Substitutions in a minibinder against a heme-binding protein

The target is a heme-binding protein, with this sequence: MRKIITHEAAFAALEAGAKKAREICEPSSLAIVDAGGNLLAFMRVDDAALATGDIAEGKAYTALALRSPTSNWLEIVQPGGALFGLEALGGKKPFVVFGGGLPVVTDGKVIGGVGVSGGPVDADVAIATAMTEALQISLA

The starting minibinder is: SSEKEELARKGAKGLLYWLLRQAAEDGVDEEKAERVYNMVSKFLTPEDVEELVEEIKEEGIPVSEELVERFEKMLQ

Structure prediction before any mutation:
């Protein structure tokens, strides 16, 4: 039976992500999409740049849609790469092909996505990882 | 080369999954389907369509036999 990310679980994940962002001093936008790819929850941590919101949402959607961390794609979407042009196939929501998006996986099934934008890619991934870990706890 | 080929195939399957899911829910976008096919066709087979369709059905999204046949033919 497929689990659903409740808004309570999503808010707990946002709190965990915000805590991580503060600990590493990387103000960020945090996004969670449900299994349908619809925005479920969003937080812009204080001082995160305005542009980070749309990027975080794009990362969450891309991770759900392609069922993989968004860091997987960077090299193969370059000119000459096997999937060059992948970003543009997303339509109104371009796929984001750099790190900071993670699929939310429960019992082998992708039930949503998280996305973080604010700092270096490794910081975005660390914050997104904290969010997915909080979701796993809430949905256990 | 083997690791890059595996990643390219994984990306191709992700893109086909996304296309199939949207087609099942909202109907086929012909231009998008052609662009996805051109990108993924050398990495995927009709059997990959069958596998992804089963995953989509397990998620509770109905997929018609007509849609399956259509996407399998696109990969032949």
């Amino acid at each position: 039976m497929r689990k659903i990310i409740t808004h309570e679980a999503a808010f707990a994940a946002l709190e965990a992500g915000a805590k991580k962002a503060r600990e590493i001093c990387e103000p960020s936008s945090l996004a969670i999409v449900d299994a349908g790819g619809n925005l479920l929850a969003f937080m812009r941590v204080d001082d995160a740049a305005l542009a980070t919101g749309d990027i975080a949402e794009g990362k969450a959607y891309t991770a759900l849609a392609l069922r993989s961390p968004t860091s997987n794609w960077l090299e193969i979407v370059q000119p000459g790469g096997a999937l060059f042009g992948l970003e543009a196939l997303g339509g109104k929501k371009p796929f984001v092909v750099f790190g900071g998006g993670l699929p939310v996986v429960t019992d082998g099934k992708v039930i949503g996505g998280v996305g973080v934008s604010g700092g270096p890619v490794d910081a975005d991934v660390a914050i997104a990882t904290a969010m997915t870990e909080a979701l796993q706890i809430s949905l256990a | 080369s083997s690791e890059k080929e595996e990643l390219a195939r994984k990306g191709a399957k992700g893109l086909l999954y996304w296309l199939l899911r949207q087609a099942a829910e909202d109907g086929v976008d012909e231009e998008k389907a052609e662009r996805v096919y051109n990108m993924v066709s050398k990495f995927l087979t009709p059997e990959d369509v069958e596998e992804l369709v089963e995953e989509i059905k397990e998620e509770g999204i109905p997929v018609s036999e007509e849609l399956v046949e259509r996407f399998e033919k696109m990969l032949q």

All structures and binding effects here are computed predictions, untested by experiment.

The first variant makes K4L and L15F in binder helix 1, where Lys4 grazes target Glu75 and Leu15 rests on target Leu86 and Leu89. Should the binder carry both, its predicted affinity falls. Phe15 reaches target Leu66, Leu83 and Phe95 but leaves Leu89, as does binder Met39. The ring may unsettle neighboring packing, though its effect isn't isolated. The starting design remains the reference, the best design so far, on which each variant is built.

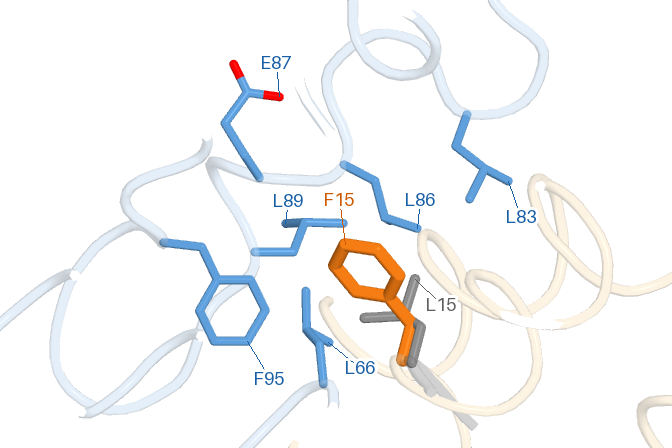
L15F near target Leu66, Leu83, Leu86, Leu89 and Phe95, with the old side chain gray, the new one orange and target residues blue. These views use one predicted model apiece and draw its polar contacts as dashes; the discussion ignores those that don't recur across predictions.

Next are L7Y and M39Y. Binder Leu7 touches target Asn72, Trp73 and Ile76, while Met39, in helix 2, lies against target Leu83, Gly85, Leu86 and Leu89. In silico, the pair should lower affinity sharply. No reliable bound arrangement emerges, so crowding by the tyrosines is only a guess.

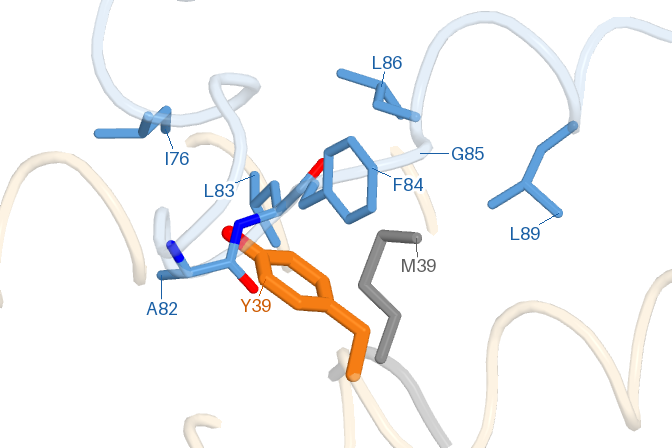
M39Y overlaid on the reference pose, near target Leu83, Gly85, Leu86 and Leu89.

A8M and R21W both change helix 1. Ala8 skims target Ile76, Ala82 and Leu83, and Arg21 hydrogen-bonds to the target's Ala35 backbone, near the like-charged Arg2. The predicted effect on binding is detrimental. Met8 meets target Ile76, and Trp21 meets target Gly36 and Leu64, but this packing may not repay the added bulk and lost hydrogen bond.

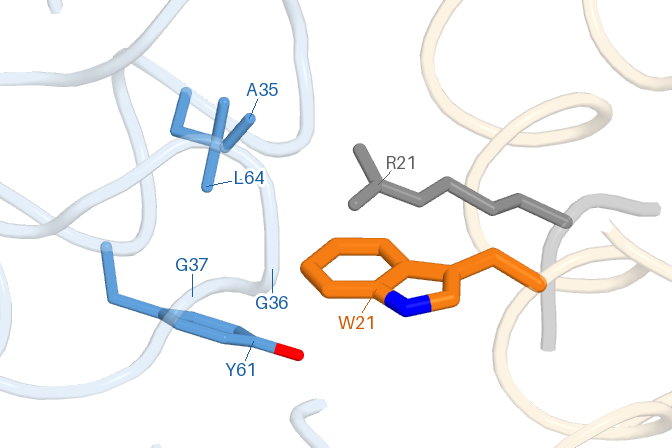
R21W beside target Ala35, Gly36 and Leu64.

Y17E replaces a helix 1 tyrosine lying against target Arg67, and K32M a helix 2 lysine brushing target Leu89. Together they are predicted to be roughly neutral, so the reference stays. Glu17 forms a salt bridge with target Arg67 and Met32 packs against target Leu89. Losses may offset this: binder Arg21 gives up its hydrogen bond, and binder Glu58 its bridge to target Lys109.

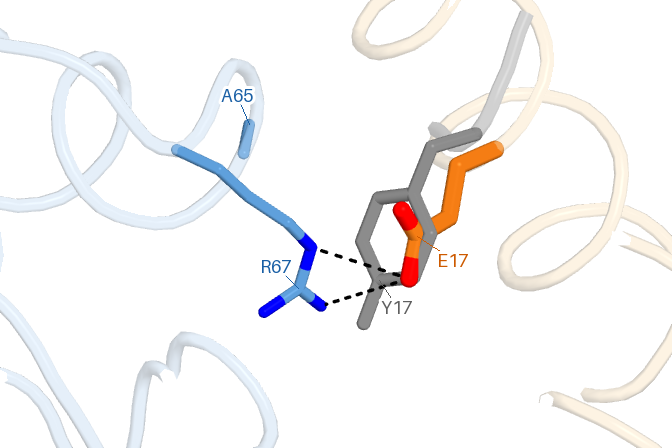
Y17E beside target Ala65 and Arg67.

K4R, L7F and E58R come together. Lys4 sits near target Glu75, Leu7 covers target Asn72, Trp73 and Ile76, and Glu58, in helix 3, pairs with target Lys109. With all three, affinity is expected to fall. Arg4 gains a salt bridge to target Glu75, but Arg58 loses one, and Phe7 keeps only target Asn72. Either the charge reversal or a poorly fitting ring could be responsible.

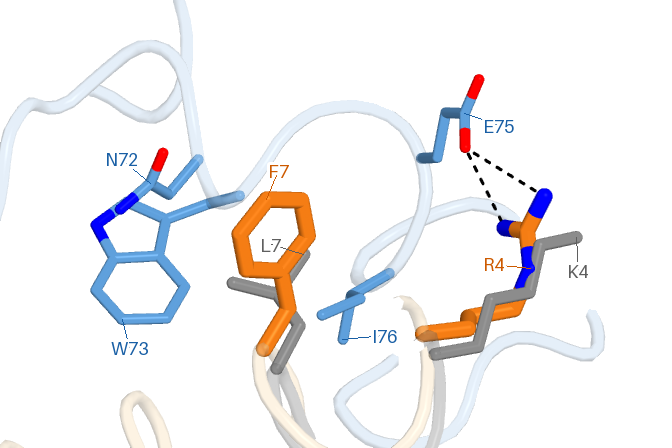
L7F and K4R beside target Asn72, Trp73, Glu75 and Ile76.

W18F changes a helix 1 tryptophan that hydrogen-bonds to target Tyr61 and touches Ala65, Leu89, Gly90 and Phe95. Its partner, I61E, changes a loop residue with no lasting target contact. In silico, they should raise affinity, and both enter the reference. Phe18 nestles among target Tyr61, Ala65, Gly90, Gly91 and Phe95, binder Glu61 bridges to target Arg2, and binder Lys32 gains a hydrogen bond to the target's Gly90 backbone. The smaller ring, the new charge pair or both may help.

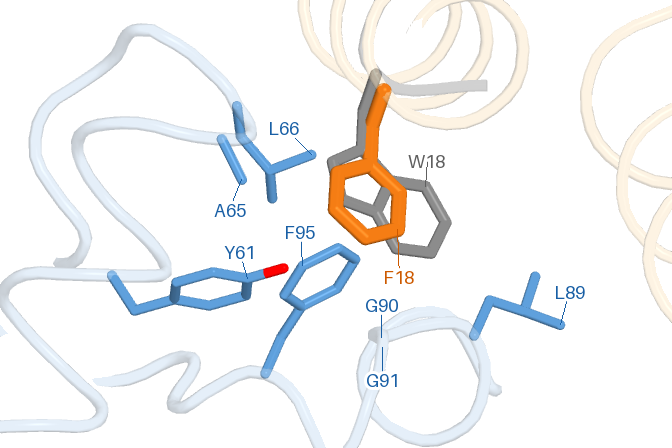
W18F among target Tyr61, Ala65, Gly90, Gly91 and Phe95.

The next variant combines G14F, R21M and E59Q. Gly14, in helix 1, lightly contacts target Ala65 and Leu66. Arg21 lies near target Arg2, and Glu59, in helix 3, touches that arginine while pairing with target Arg67. The computed effect is strongly detrimental. Phe14 reaches target Leu66, Arg67 and Trp73, Met21 has no steady contact, and Gln59 touches target Arg2 and Lys109 without a salt bridge. Both bulk at 14 and lost charge at 59 are plausible causes.

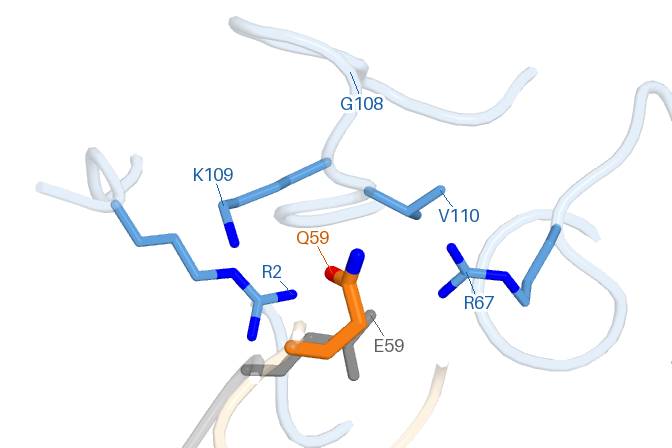
E59Q near target Arg2, Arg67 and Lys109.

G14F alone replaces the same glycine facing target Ala65 and Leu66. It is predicted to be detrimental, though less so than the triple. The ring makes the same three contacts, but binder Glu61 loses its bridge to target Arg2. Glycine may allow a close approach that a ring prevents.

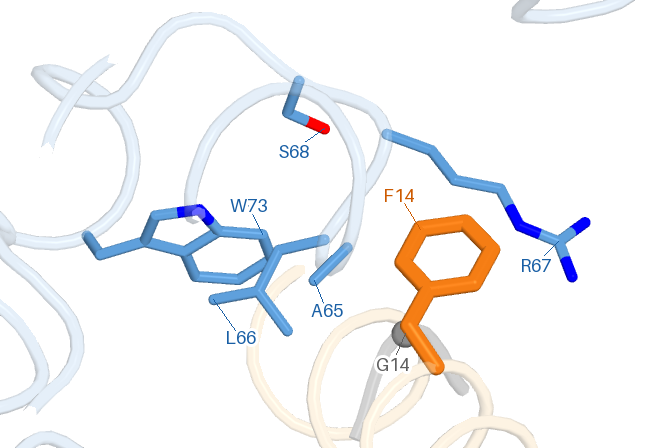
G14F beside target Leu66, Arg67 and Trp73.

L7F is now paired with R35Y. Leu7 lies on target Asn72, Trp73 and Ile76, and Arg35, in helix 2, leans on target Leu89. Should the binder carry both, predicted affinity drops steeply. The complex can't be modeled with confidence, so contacts offer no explanation.

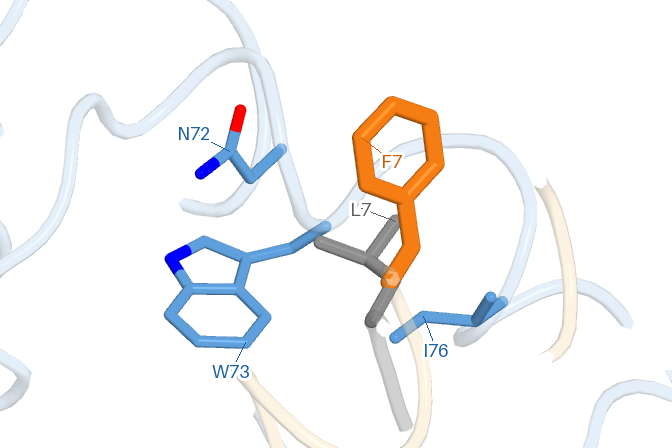
L7F with target Asn72, Trp73 and Ile76.

L7K, A12T and E59P alter that same leucine, a helix 1 alanine grazing target Leu83, and the glutamate paired with target Arg67. In silico, they should greatly lower affinity. Again the binder has no dependable placement. A charge in a nonpolar contact or a proline in a helix could each be costly.

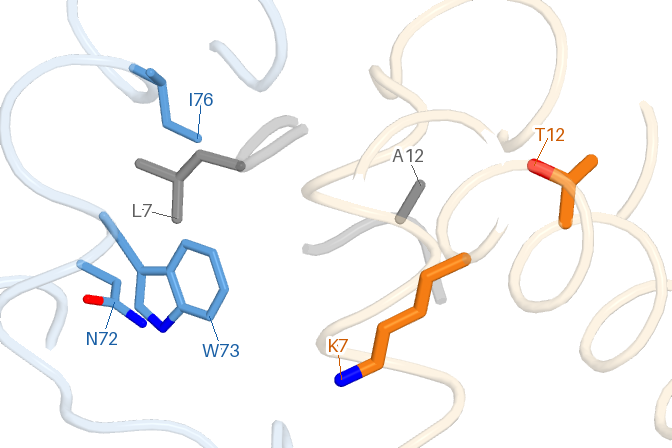
L7K and A12T overlaid on the reference pose, with target Asn72, Trp73 and Ile76.

R35F alone replaces the arginine resting on target Leu89. Its predicted effect is strongly detrimental. Phe35 still touches that leucine, but binder Met39 loses target Leu86. A rigid ring may disturb helix 2's packing where a flexible chain fits.

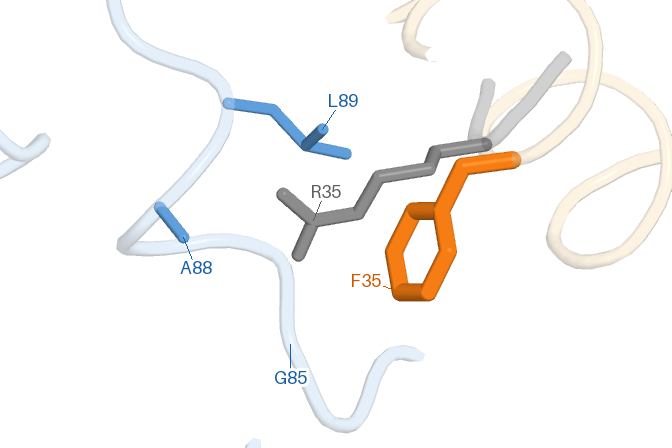
R35F beside target Gly85, Ala88 and Leu89.

G11M, G14Y and E55L follow. Gly11, in helix 1, skims target Trp73 and Leu83, Gly14 skims target Ala65 and Leu66, and Glu55, in helix 3, bridges to target Arg67. The set is predicted to be highly detrimental. Met11 reaches target Ser68, Trp73 and Ile76, and Tyr14 target Leu66 and Arg67. However, the salt bridge disappears and binder Leu7 and Met39 lose some packing, suggesting that the added bulk props the interface apart.

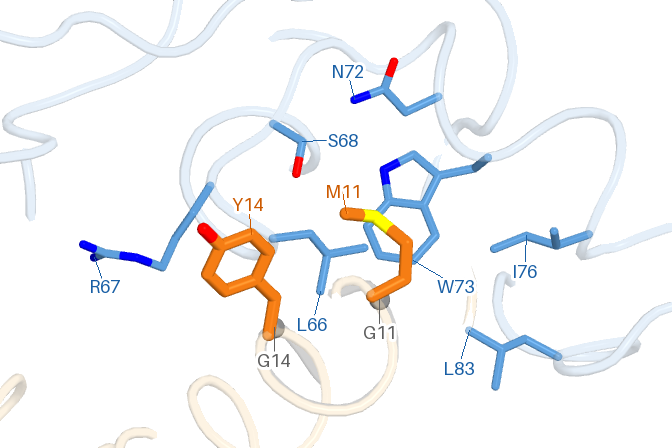
G11M and G14Y near target Leu66, Arg67, Ser68, Trp73 and Ile76.

E59D shortens the acid that touches target Arg2 and pairs with Arg67. With it, affinity is expected to rise, and it joins the reference. Asp59 forms salt bridges with target Arg2, Arg67 and Lys109, plus a backbone hydrogen bond to Arg2. The shorter chain seems to center its charge in this basic cluster, outweighing binder Leu7's lost contact with target Trp73 and Ile76. Binder Tyr17 also gains a hydrogen bond to target Arg67.

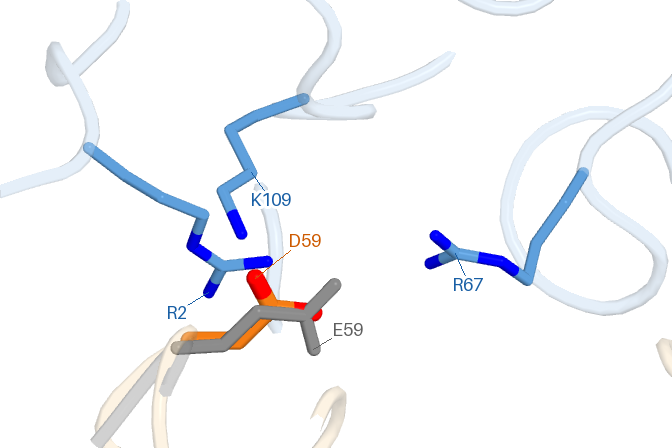
E59D among target Arg2, Arg67 and Lys109.

G14Y alone changes the glycine beside target Ala65 and Leu66. In silico, it should lower affinity. Tyr14 meets target Leu66, Arg67 and Trp73, while binder Tyr17 loses its hydrogen bond and packing shifts along helix 1. As with phenylalanine, there is probably too little room.

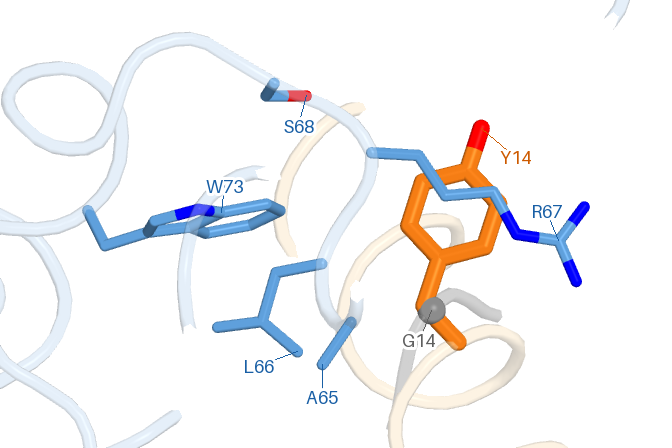
G14Y beside target Leu66, Arg67 and Trp73.

Q22E and D26E in helix 1 come with S41K in helix 2. Gln22 just reaches target Gly91, and the other two have no steady target contact. The predicted effect is favorable, and all three are carried forward. The contacts are essentially unchanged and don't explain the gain. Helix stability or longer-range electrostatics might contribute.

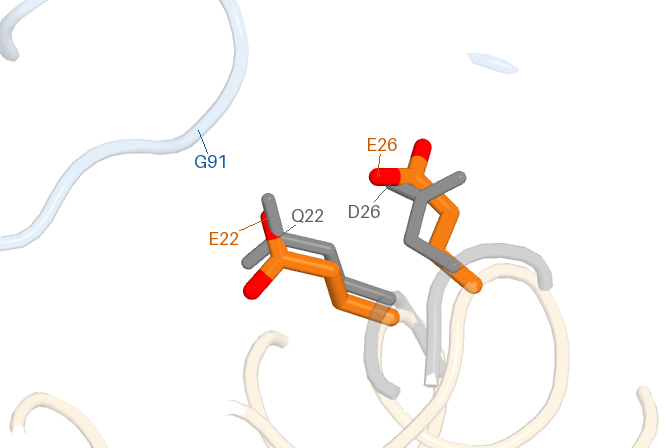
Q22E and D26E with target Gly91.

A8L and K32L replace the alanine near target Ile76, Ala82 and Leu83 and the lysine that touches target Leu89 and hydrogen-bonds to the Gly90 backbone. They are predicted to be very detrimental. The leucines contact target Ile76 and Leu89, respectively, but the hydrogen bond is gone and binder Phe18 loses target Tyr61 and Gly91. Losing that polar anchor, or crowding at position 8, may unseat the ring.

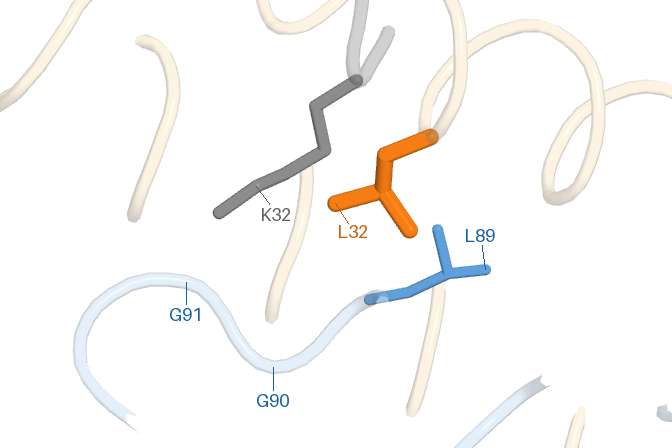
K32L beside target Leu89, Gly90 and Gly91.

G11I, I56N and D59E change the glycine near target Trp73 and Leu83, a helix 3 isoleucine without steady target contact, and the aspartate in the target's basic cluster. Should the binder carry them, predicted affinity falls sharply. Ile11 presses on target Trp73 and Leu83, Asn56 stays out of contact, and binder Glu59 and Glu55 are left without salt bridges. Bulk at 11 and a disrupted charge network may both contribute.

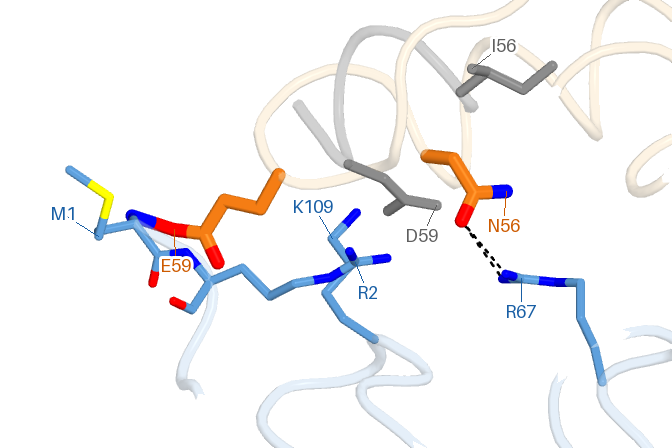
D59E and I56N with target Arg2, Arg67 and Lys109.

The best design overall carries W18F, Q22E, D26E, S41K, E59D and I61E, and is predicted to bind far better than the start, with a confidently modeled interface. Its sequence is: SSEKEELARKGAKGLLYFLLREAAEEGVDEEKAERVYNMVKKFLTPEDVEELVEEIKEDGEPVSEELVERFEKMLQ

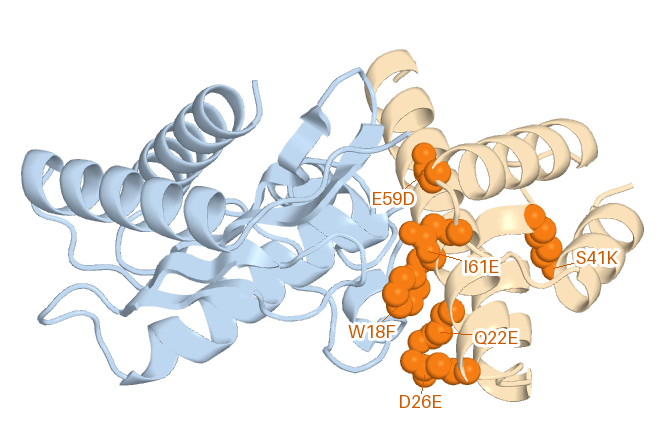
The final complex, with the target pale blue, the binder pale orange and side chains that differ from the start as orange spheres.

The predictions favor moderately sized nonpolar side chains against the target's Leu83, Leu86 and Leu89, supplied by binder Leu15 and Met39. Binder Phe18 sits between target Tyr61 and Phe95, and binder Leu7 beside target Asn72. Flexible Lys32 and Arg35 on the binder flank target Leu89, with the lysine also bonding to the target's Gly90 backbone. The target's Arg2, Arg67 and Lys109 favor acids at binder positions 55, 59 and 61, especially aspartate at 59, supported by binder Tyr17.

The predictions disfavor rings at binder positions 14 and 35. Enlarging Ala8 or Gly11, replacing Leu7 and removing helix 3's interface acids also look unfavorable, though those changes appear only in combinations. Extra contacts from a bigger side chain seldom seem to compensate for disturbing the packing and charge pairs already in place.